User: The target is a deazaflavin-dependent nitroreductase from Actinomycetes, and the starting design is a 90-residue minibinder.

Target: MSEPRTSNPRPPRYLKQMNKVVVAVGKLGIPVGPAMVLTVPGRKTGTPRSTPMTPFVVHGEMYAVAGYPGAHWALNARAAGTGTLTRGRKSRPVKITELTVDEARPVLREFPVQVPVGVKFAKSSGMVTEGTPDEFESLAGRLAVFRFDPLG

Starting design: DKLIEFALKQFKGLKNPKDRKKWREKSYEEIALLAMKSQMVDDVDEDDEVKKILKTVKKSVPKIKKEVKKKLGLDIDDEEAALAFMDYLQ

Predicted starting complex, target first:
Amino acid sequence: MSEPRTSNPRPPRYLKQMNKVVVAVGKLGIPVGPAMVLTVPGRKTGTPRSTPMTPFVVHGEMYAVAGYPGAHWALNARAAGTGTLTRGRKSRPVKITELTVDEARPVLREFPVQVPVGVKFAKSSGMVTEGTPDEFESLAGRLAVFRFDPLG
Amino acid sequence: DKLIEFALKQFKGLKNPKDRKKWREKSYEEIALLAMKSQMVDDVDEDDEVKKILKTVKKSVPKIKKEVKKKLGLDIDDEEAALAFMDYLQ
């Protein structure tokens, strides 16, 4: 299976550095707000890959969204099926399940209610215009949606 | 030390607990946005740069807390010191 062809957007240099800082601060057990870090093994190397993220809850279940199905963390998570979510001193293993398009629709419809900062991002990035539940629901199949379930 | 000078200047303006709470909440929103951008774009290797940053933060957080207490009489927690460190890096 070939990797999705993306020209890696050139984020501001501070974004790459700040992501590494978030990971580093997390490794010291210092929570910085609601942000969590997902760690999964890389598909090819098996070495840990870490992604700061903002999971959200819909009807008691925890979810995260990848901007496209081929995002590296999503590919690694899909392959591993498990990972570790960390916030502050709390670290827990999770089962990672990718939702089907049909399953993703109601979750994406709830996204703008549950994750206001995600609406800001989606608007600024051009993913949506109005930021309505209908708009987010229509992204099913263009975004990957994962559910995290506790292991143990 | 430029980090300590920056932190002292920042917390001098945040002595009021309400102002500090407001600043903390705004900082959380910015970090959530950063995390959202990260999960939409790419993951991060736990490479030598992460290890170097970890060593720096491990030394800097206690130092910031100590100097802010000494110079401003203010007890800040690890989270506030870490946020100041992150602001300095921007």

How does the binder sit?

Advisor: All structures and binding effects here are computed, with designs compared by a modelled interface score, and none is measured.

The binder's second helix lies against target residues including Leu15, Pro52 and Phe121. An acidic loop follows, pairing its backbone with target Ser50 and forming salt bridges with target Lys20, Lys27 and Arg49. The third and fourth helices cover a largely hydrophobic stretch of the target from Met18 to Pro31. This design is the first incumbent, the one to beat.

User: What does Q90A do?

Advisor: Predicted affinity is essentially unchanged, so the incumbent stays. The binder's terminal Gln90 only grazes target Met18, and alanine makes no lasting contact, so there seems to be little to lose.

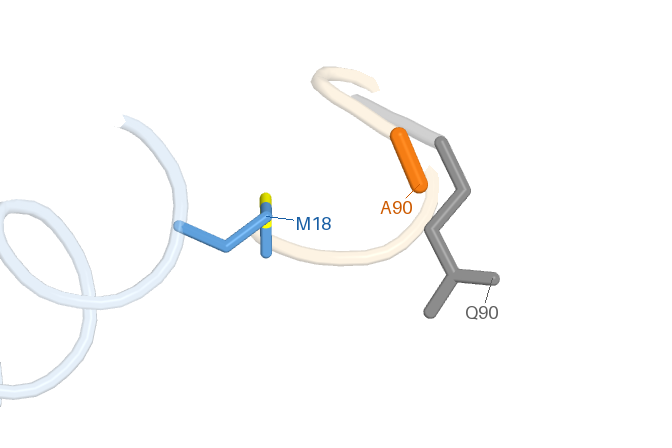
Q90A beside target Met18, with the old side chain gray, the new one orange and the target blue. These views use one predicted model apiece and draw its polar contacts as dashes; the text goes by what most predictions agree on, which may be fewer bonds.

User: And L54A?

Advisor: It scores level with the incumbent and is not kept. Leu54, in the binder's third helix, rests against target Ala24 and Leu28. Alanine retains only Ala24, suggesting that this position's contact with Leu28 is dispensable.

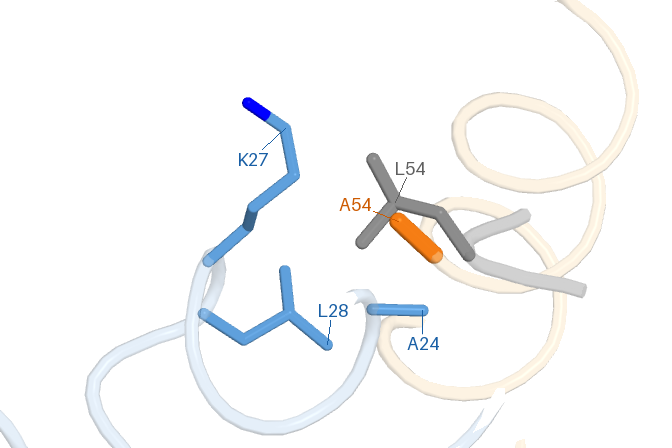
L54A with target Ala24, Lys27 and Leu28.

User: What about E79D/M86V?

Advisor: That is a large predicted loss, and the incumbent stands. In the binder's fourth helix, Glu79 lies against target Pro31, and Met86 against target Met18 and Val21. Both replacements are shorter and only skim the surface. Lost reach may be responsible, and aspartate and valine also suit helices less well, but the effects of the two changes cannot be separated here.

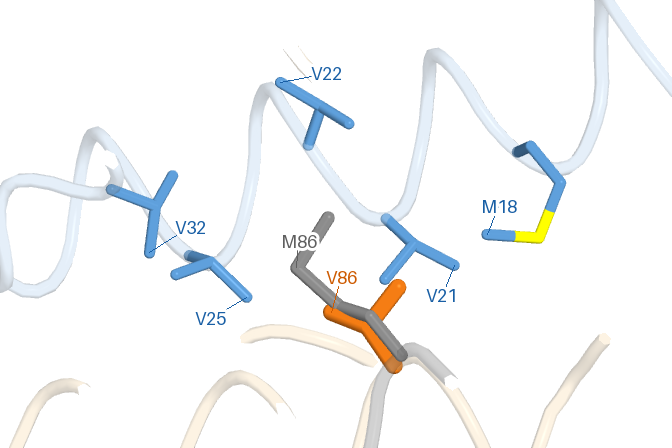
M86V with target Met18, Val21, Val22, Val25 and Val32.

User: How does M40E fare?

Advisor: It is expected to enhance affinity, and this design becomes the incumbent. Met40, in the binder's second helix, touches target Gly67 and Phe121, whereas glutamate lies against target Tyr68. Next door, binder Gln39 gains contact with Tyr68 and hydrogen bonds to the target's Gly67 backbone and Trp73. Some hydrophobic contacts disappear, including binder Met36 with target Phe111, so the new polar interactions plausibly outweigh them.

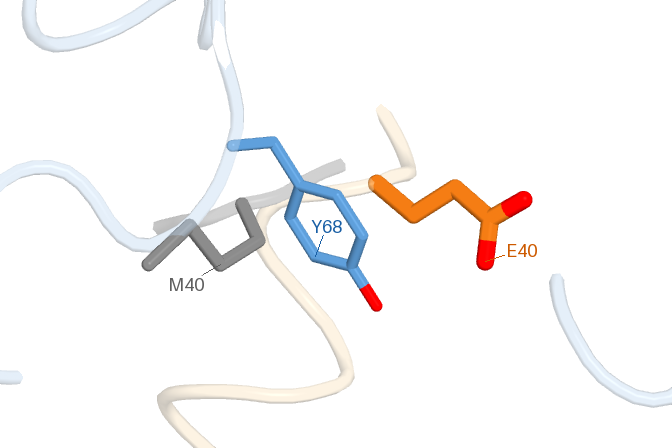
M40E beside target Tyr68, with the old binder laid onto the new pose.

User: What happens with M36T/D78L?

Advisor: The design scores far below the incumbent, and both changes are dropped. Binder Met36, in the second helix, reaches target Gly118 and Phe121, while threonine keeps only Phe121. In the fourth helix, leucine loosens the contact that binder Asp78 makes with target Ile30. Binder Gln39 also loses its hydrogen bond to target Gly67 and its contact with Tyr68. A short, branched residue at 36 may unsettle that patch, though either change could be to blame.

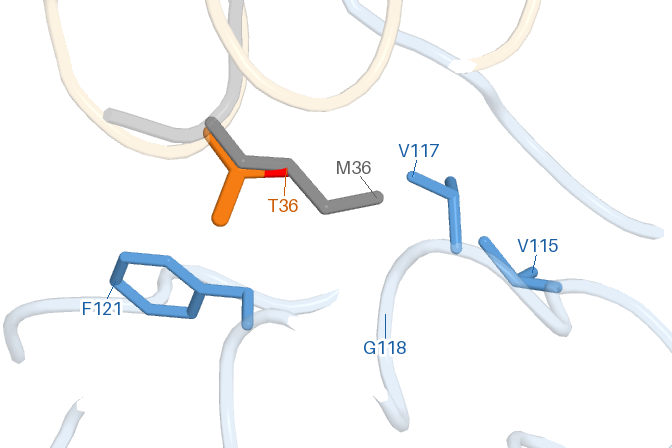
M36T with target Val115, Val117, Gly118 and Phe121.

User: And A35N/S38A?

Advisor: This is a better predicted binder, so both changes join M40E in the incumbent. Both sit in the second helix. Binder Asn35 touches target Pro52, just as alanine does. Binder Ala38 gives up serine's hydrogen bond to target Asn19 but stays against it and adds target Leu15. Alanine favors helices and suits a leucine neighbor, which could explain the gain, but neither change is tested alone.

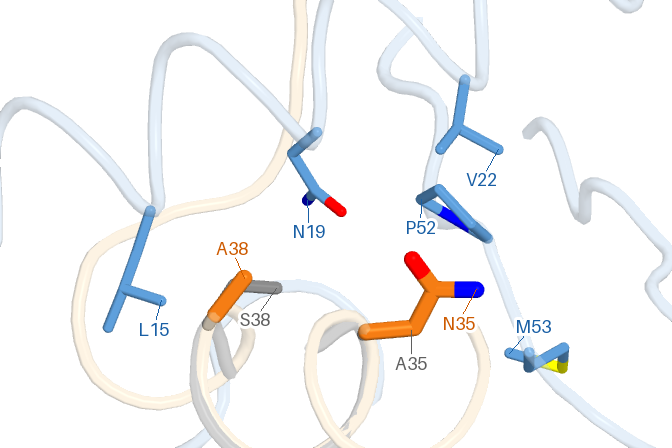
A35N/S38A with target Leu15, Asn19, Val22, Pro52 and Met53.

User: What does E29D do?

Advisor: It makes no real difference to the score and is not adopted. Either acid at this second-helix position touches target Val117. Elsewhere, binder Ala32 loses Val117, while binder Val44 gains contact with target Ser50. The length of the acid seems to matter little.

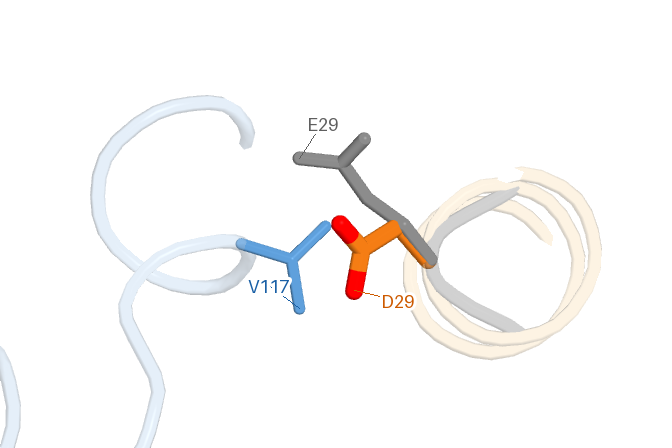
E29D beside target Val117.

User: How about M86I?

Advisor: Predicted affinity holds steady, and the incumbent keeps methionine. Binder Met86 nestles against target Met18, Val21 and Val25, which isoleucine only brushes. Looser contact here is apparently tolerable. That hints that the E79D/M86V loss involves position 79, something particular to valine, or the combination.

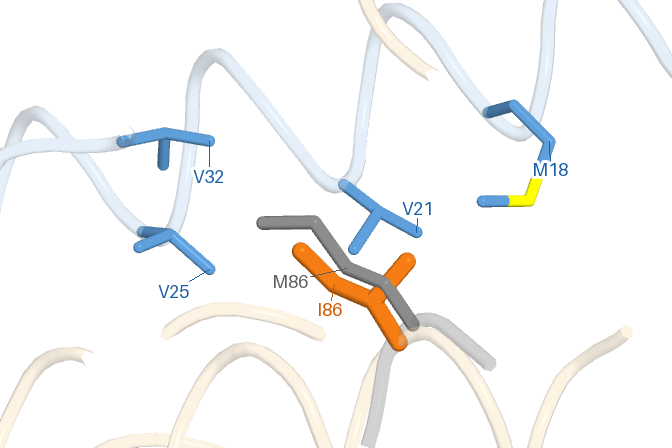
M86I with target Met18, Val21, Val25 and Val32.

User: What comes of L34K/K37L?

Advisor: The pair is expected to reduce affinity sharply and is discarded. In the second helix, binder Leu34 sits against target Tyr14 and Met18, while lysine there hardly reaches Tyr14. Binder Lys37 spans target Leu15 and Phe121, and leucine keeps only Phe121. Farther along, target Arg49 loses its salt bridge with binder Asp42 and its hydrogen bond to the backbone of binder Asp43. The swap preserves overall charge, so placement probably matters, with a charge at 34 poorly suited to its nonpolar surroundings.

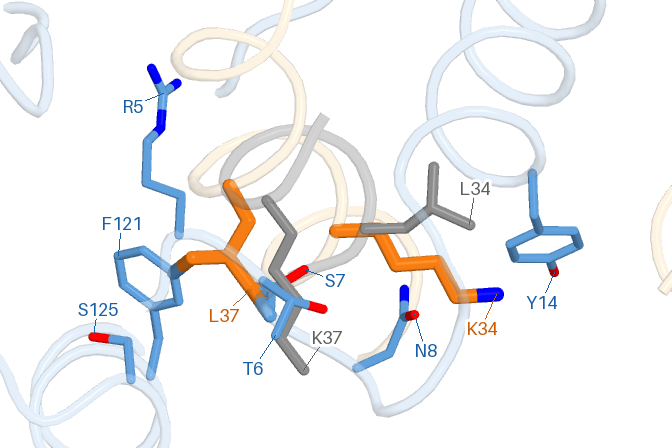
L34K/K37L with target residues including Tyr14, Phe121 and Ser125.

User: And V50P/A82K?

Advisor: It is far inferior by the score, and the incumbent remains. Binder Val50 touches target Lys20 and binder Ala82 touches target Val25, but the changed design cannot be placed reliably, so its contacts are unknown. Proline could distort the third helix, and lysine in the fourth would bring bulk and charge to a hydrophobic surface. Both explanations are conjecture.

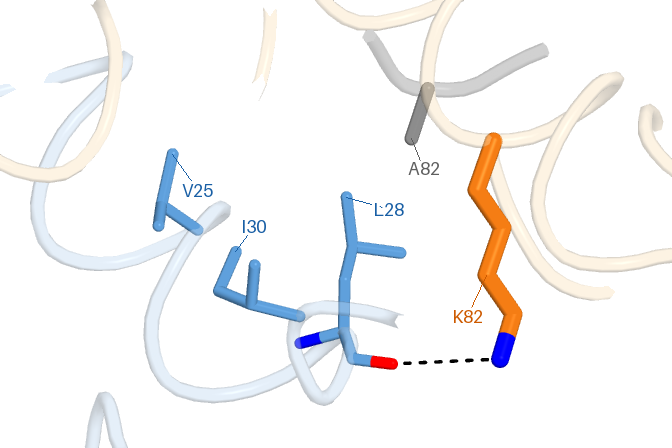
A82K with target Val25, Leu28 and Ile30.

User: What about V50F/K58A?

Advisor: It brings a predicted gain, and both third-helix changes enter the incumbent. Where binder Val50 meets only target Lys20, phenylalanine extends across Lys20, Val23, Ala24 and Lys27. Binder Ala58 keeps lysine's contact with target Leu28, and the backbone of binder Asp42 gains a hydrogen bond to target Asn19. The ring plausibly fills space between small hydrophobic residues and the lysines' carbon chains. Removing a positive charge near this basic target helix might also help, so the credit stays with the pair.

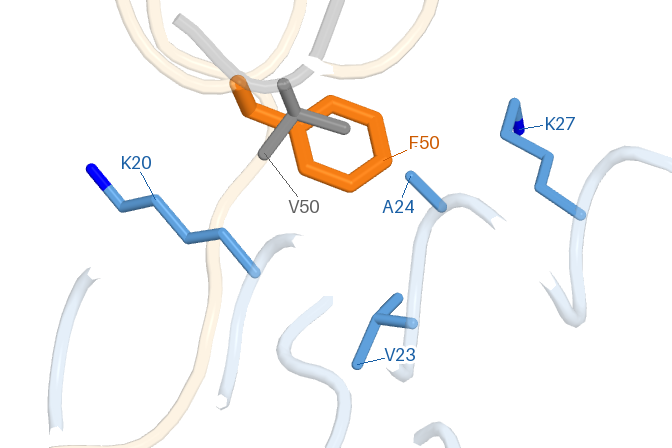
V50F with target Lys20, Val23, Ala24 and Lys27.

User: How does D43Q/V61W do?

Advisor: It is a poorer predicted binder and is set aside. In the binder's loop, Gln43 adds hydrogen bonds to target Thr51 and the Arg49 backbone and touches Trp73, but it lacks aspartate's salt bridge to Arg49. In the third helix, binder Trp61 keeps valine's contact with target Ile30 and adds Leu28. The lost charge pairing may outweigh these additions, or the bulky ring may shift the fit, since binder Ala38, Val41 and Ala82 all lose contacts.

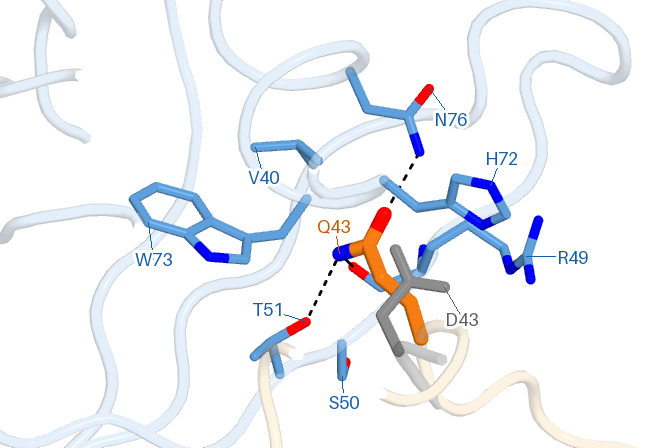
D43Q with target residues including Arg49, Thr51, Trp73 and Asn76.

User: And Y28P/L54M?

Advisor: The result is a large predicted loss, so neither change is kept. Binder Tyr28, in the second helix, covers target Val32, Gly33 and Pro34, while proline reaches only Gly33. Binder Met54 keeps leucine's contacts with target Ala24, Lys27 and Leu28. Hydrogen bonds from binder Gln39 to target Gly67 and from binder Glu40 to target Tyr68 also vanish. Proline is the likelier cause, since it removes the aromatic ring and constrains the backbone, but it is not tested alone.

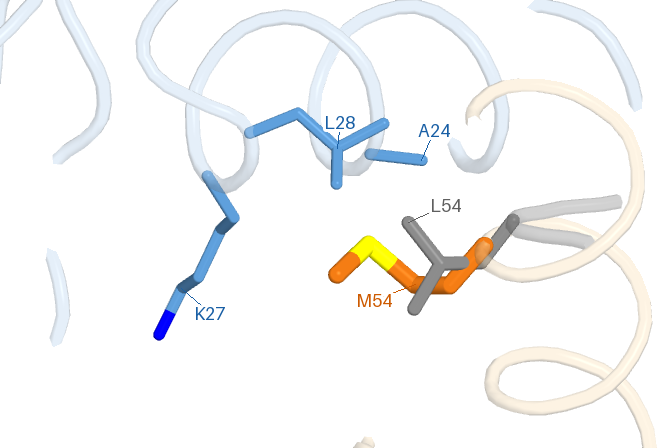
L54M with target Ala24, Lys27 and Leu28.

User: What does L33F do?

Advisor: It roughly ties with the incumbent, which stays. Binder Leu33, in the second helix, lies against target Lys120 and Phe121. Phenylalanine keeps both and adds Ser124, while binder Leu34 loses target Met18. The two effects may cancel.

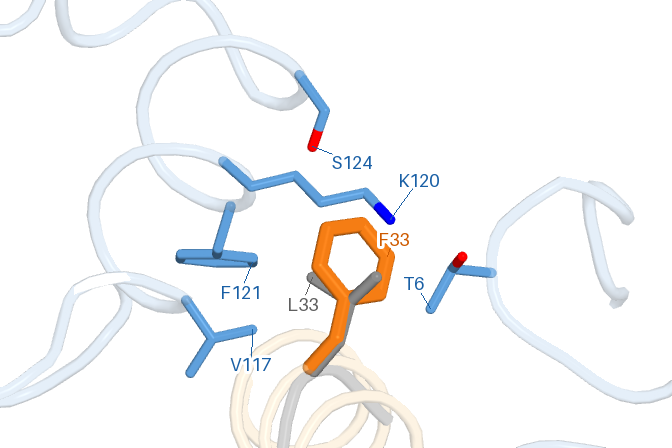
L33F with target Thr6, Val117, Lys120, Phe121 and Ser124.

User: How about E46L?

Advisor: There is no appreciable predicted gain or loss, and the change is not carried forward. Binder Glu46, in the loop, forms a salt bridge with target Lys27, whereas leucine settles against target Pro48. Binder Asp47 also loses its bridge to target Lys20. New hydrophobic contacts, including binder Ile31 with target Val22, may compensate.

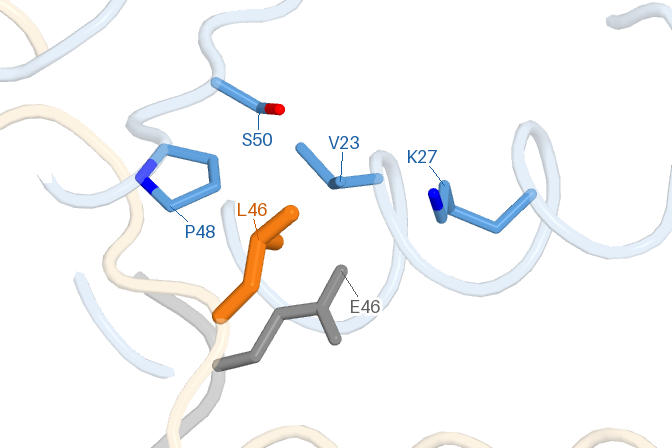
E46L with target Val23, Lys27, Pro48 and Ser50.

User: Which design is best overall?

Advisor: The incumbent carrying A35N/S38A/M40E/V50F/K58A. It scores far above the start, and its interface is predicted with confidence.

Final design: DKLIEFALKQFKGLKNPKDRKKWREKSYEEIALLNMKAQEVDDVDEDDEFKKILKTVAKSVPKIKKEVKKKLGLDIDDEEAALAFMDYLQ

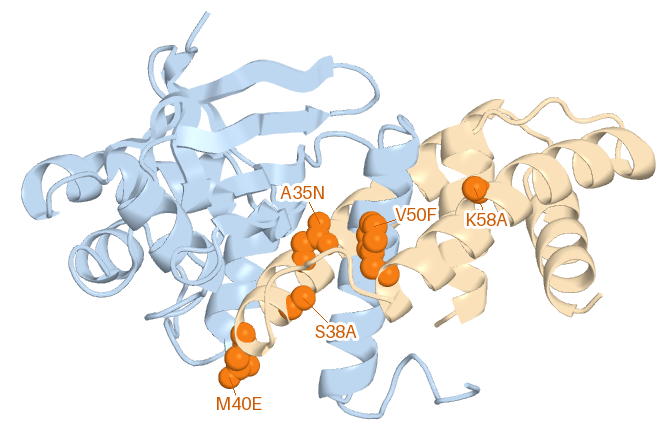
The final complex, with the target pale blue, the binder pale orange and side chains that differ from the start as orange spheres.

User: What does this target want from a binder?

Advisor: In the binder's second helix, the predictions favor substantial side chains with nonpolar surface: Tyr28 over target Val32 to Pro34, Leu34 against target Tyr14 and Met18, and Met36 and Lys37 against target Phe121. The evidence for these comes from paired changes. The same helix does well with Asn35 and Ala38 together, and with polar Gln39 and Glu40 hydrogen bonding to target Gly67, Trp73 and Tyr68.

In the loop, they favor acids at binder positions 42, 43 and 45 around target Arg49, with binder Val44 pairing its backbone with target Ser50. Along the target helix from Met18 to Leu28, they favor hydrophobic cover, including binder Phe50 paired with Ala58, while binder Glu79 reaches the target loop beyond.

Binder positions 29, 33, 46, 54, 86 and 90 each tolerate the single change tried. The predictions disfavor designs that put proline at 28 or 50, put lysine at 34 or 82, shorten 36 or 79, or combine a neutral 43 with a bulky 61. Extra contacts alone do not ensure higher predicted affinity, and the favored designs keep the polar interactions around target Arg49 and Gly67 intact.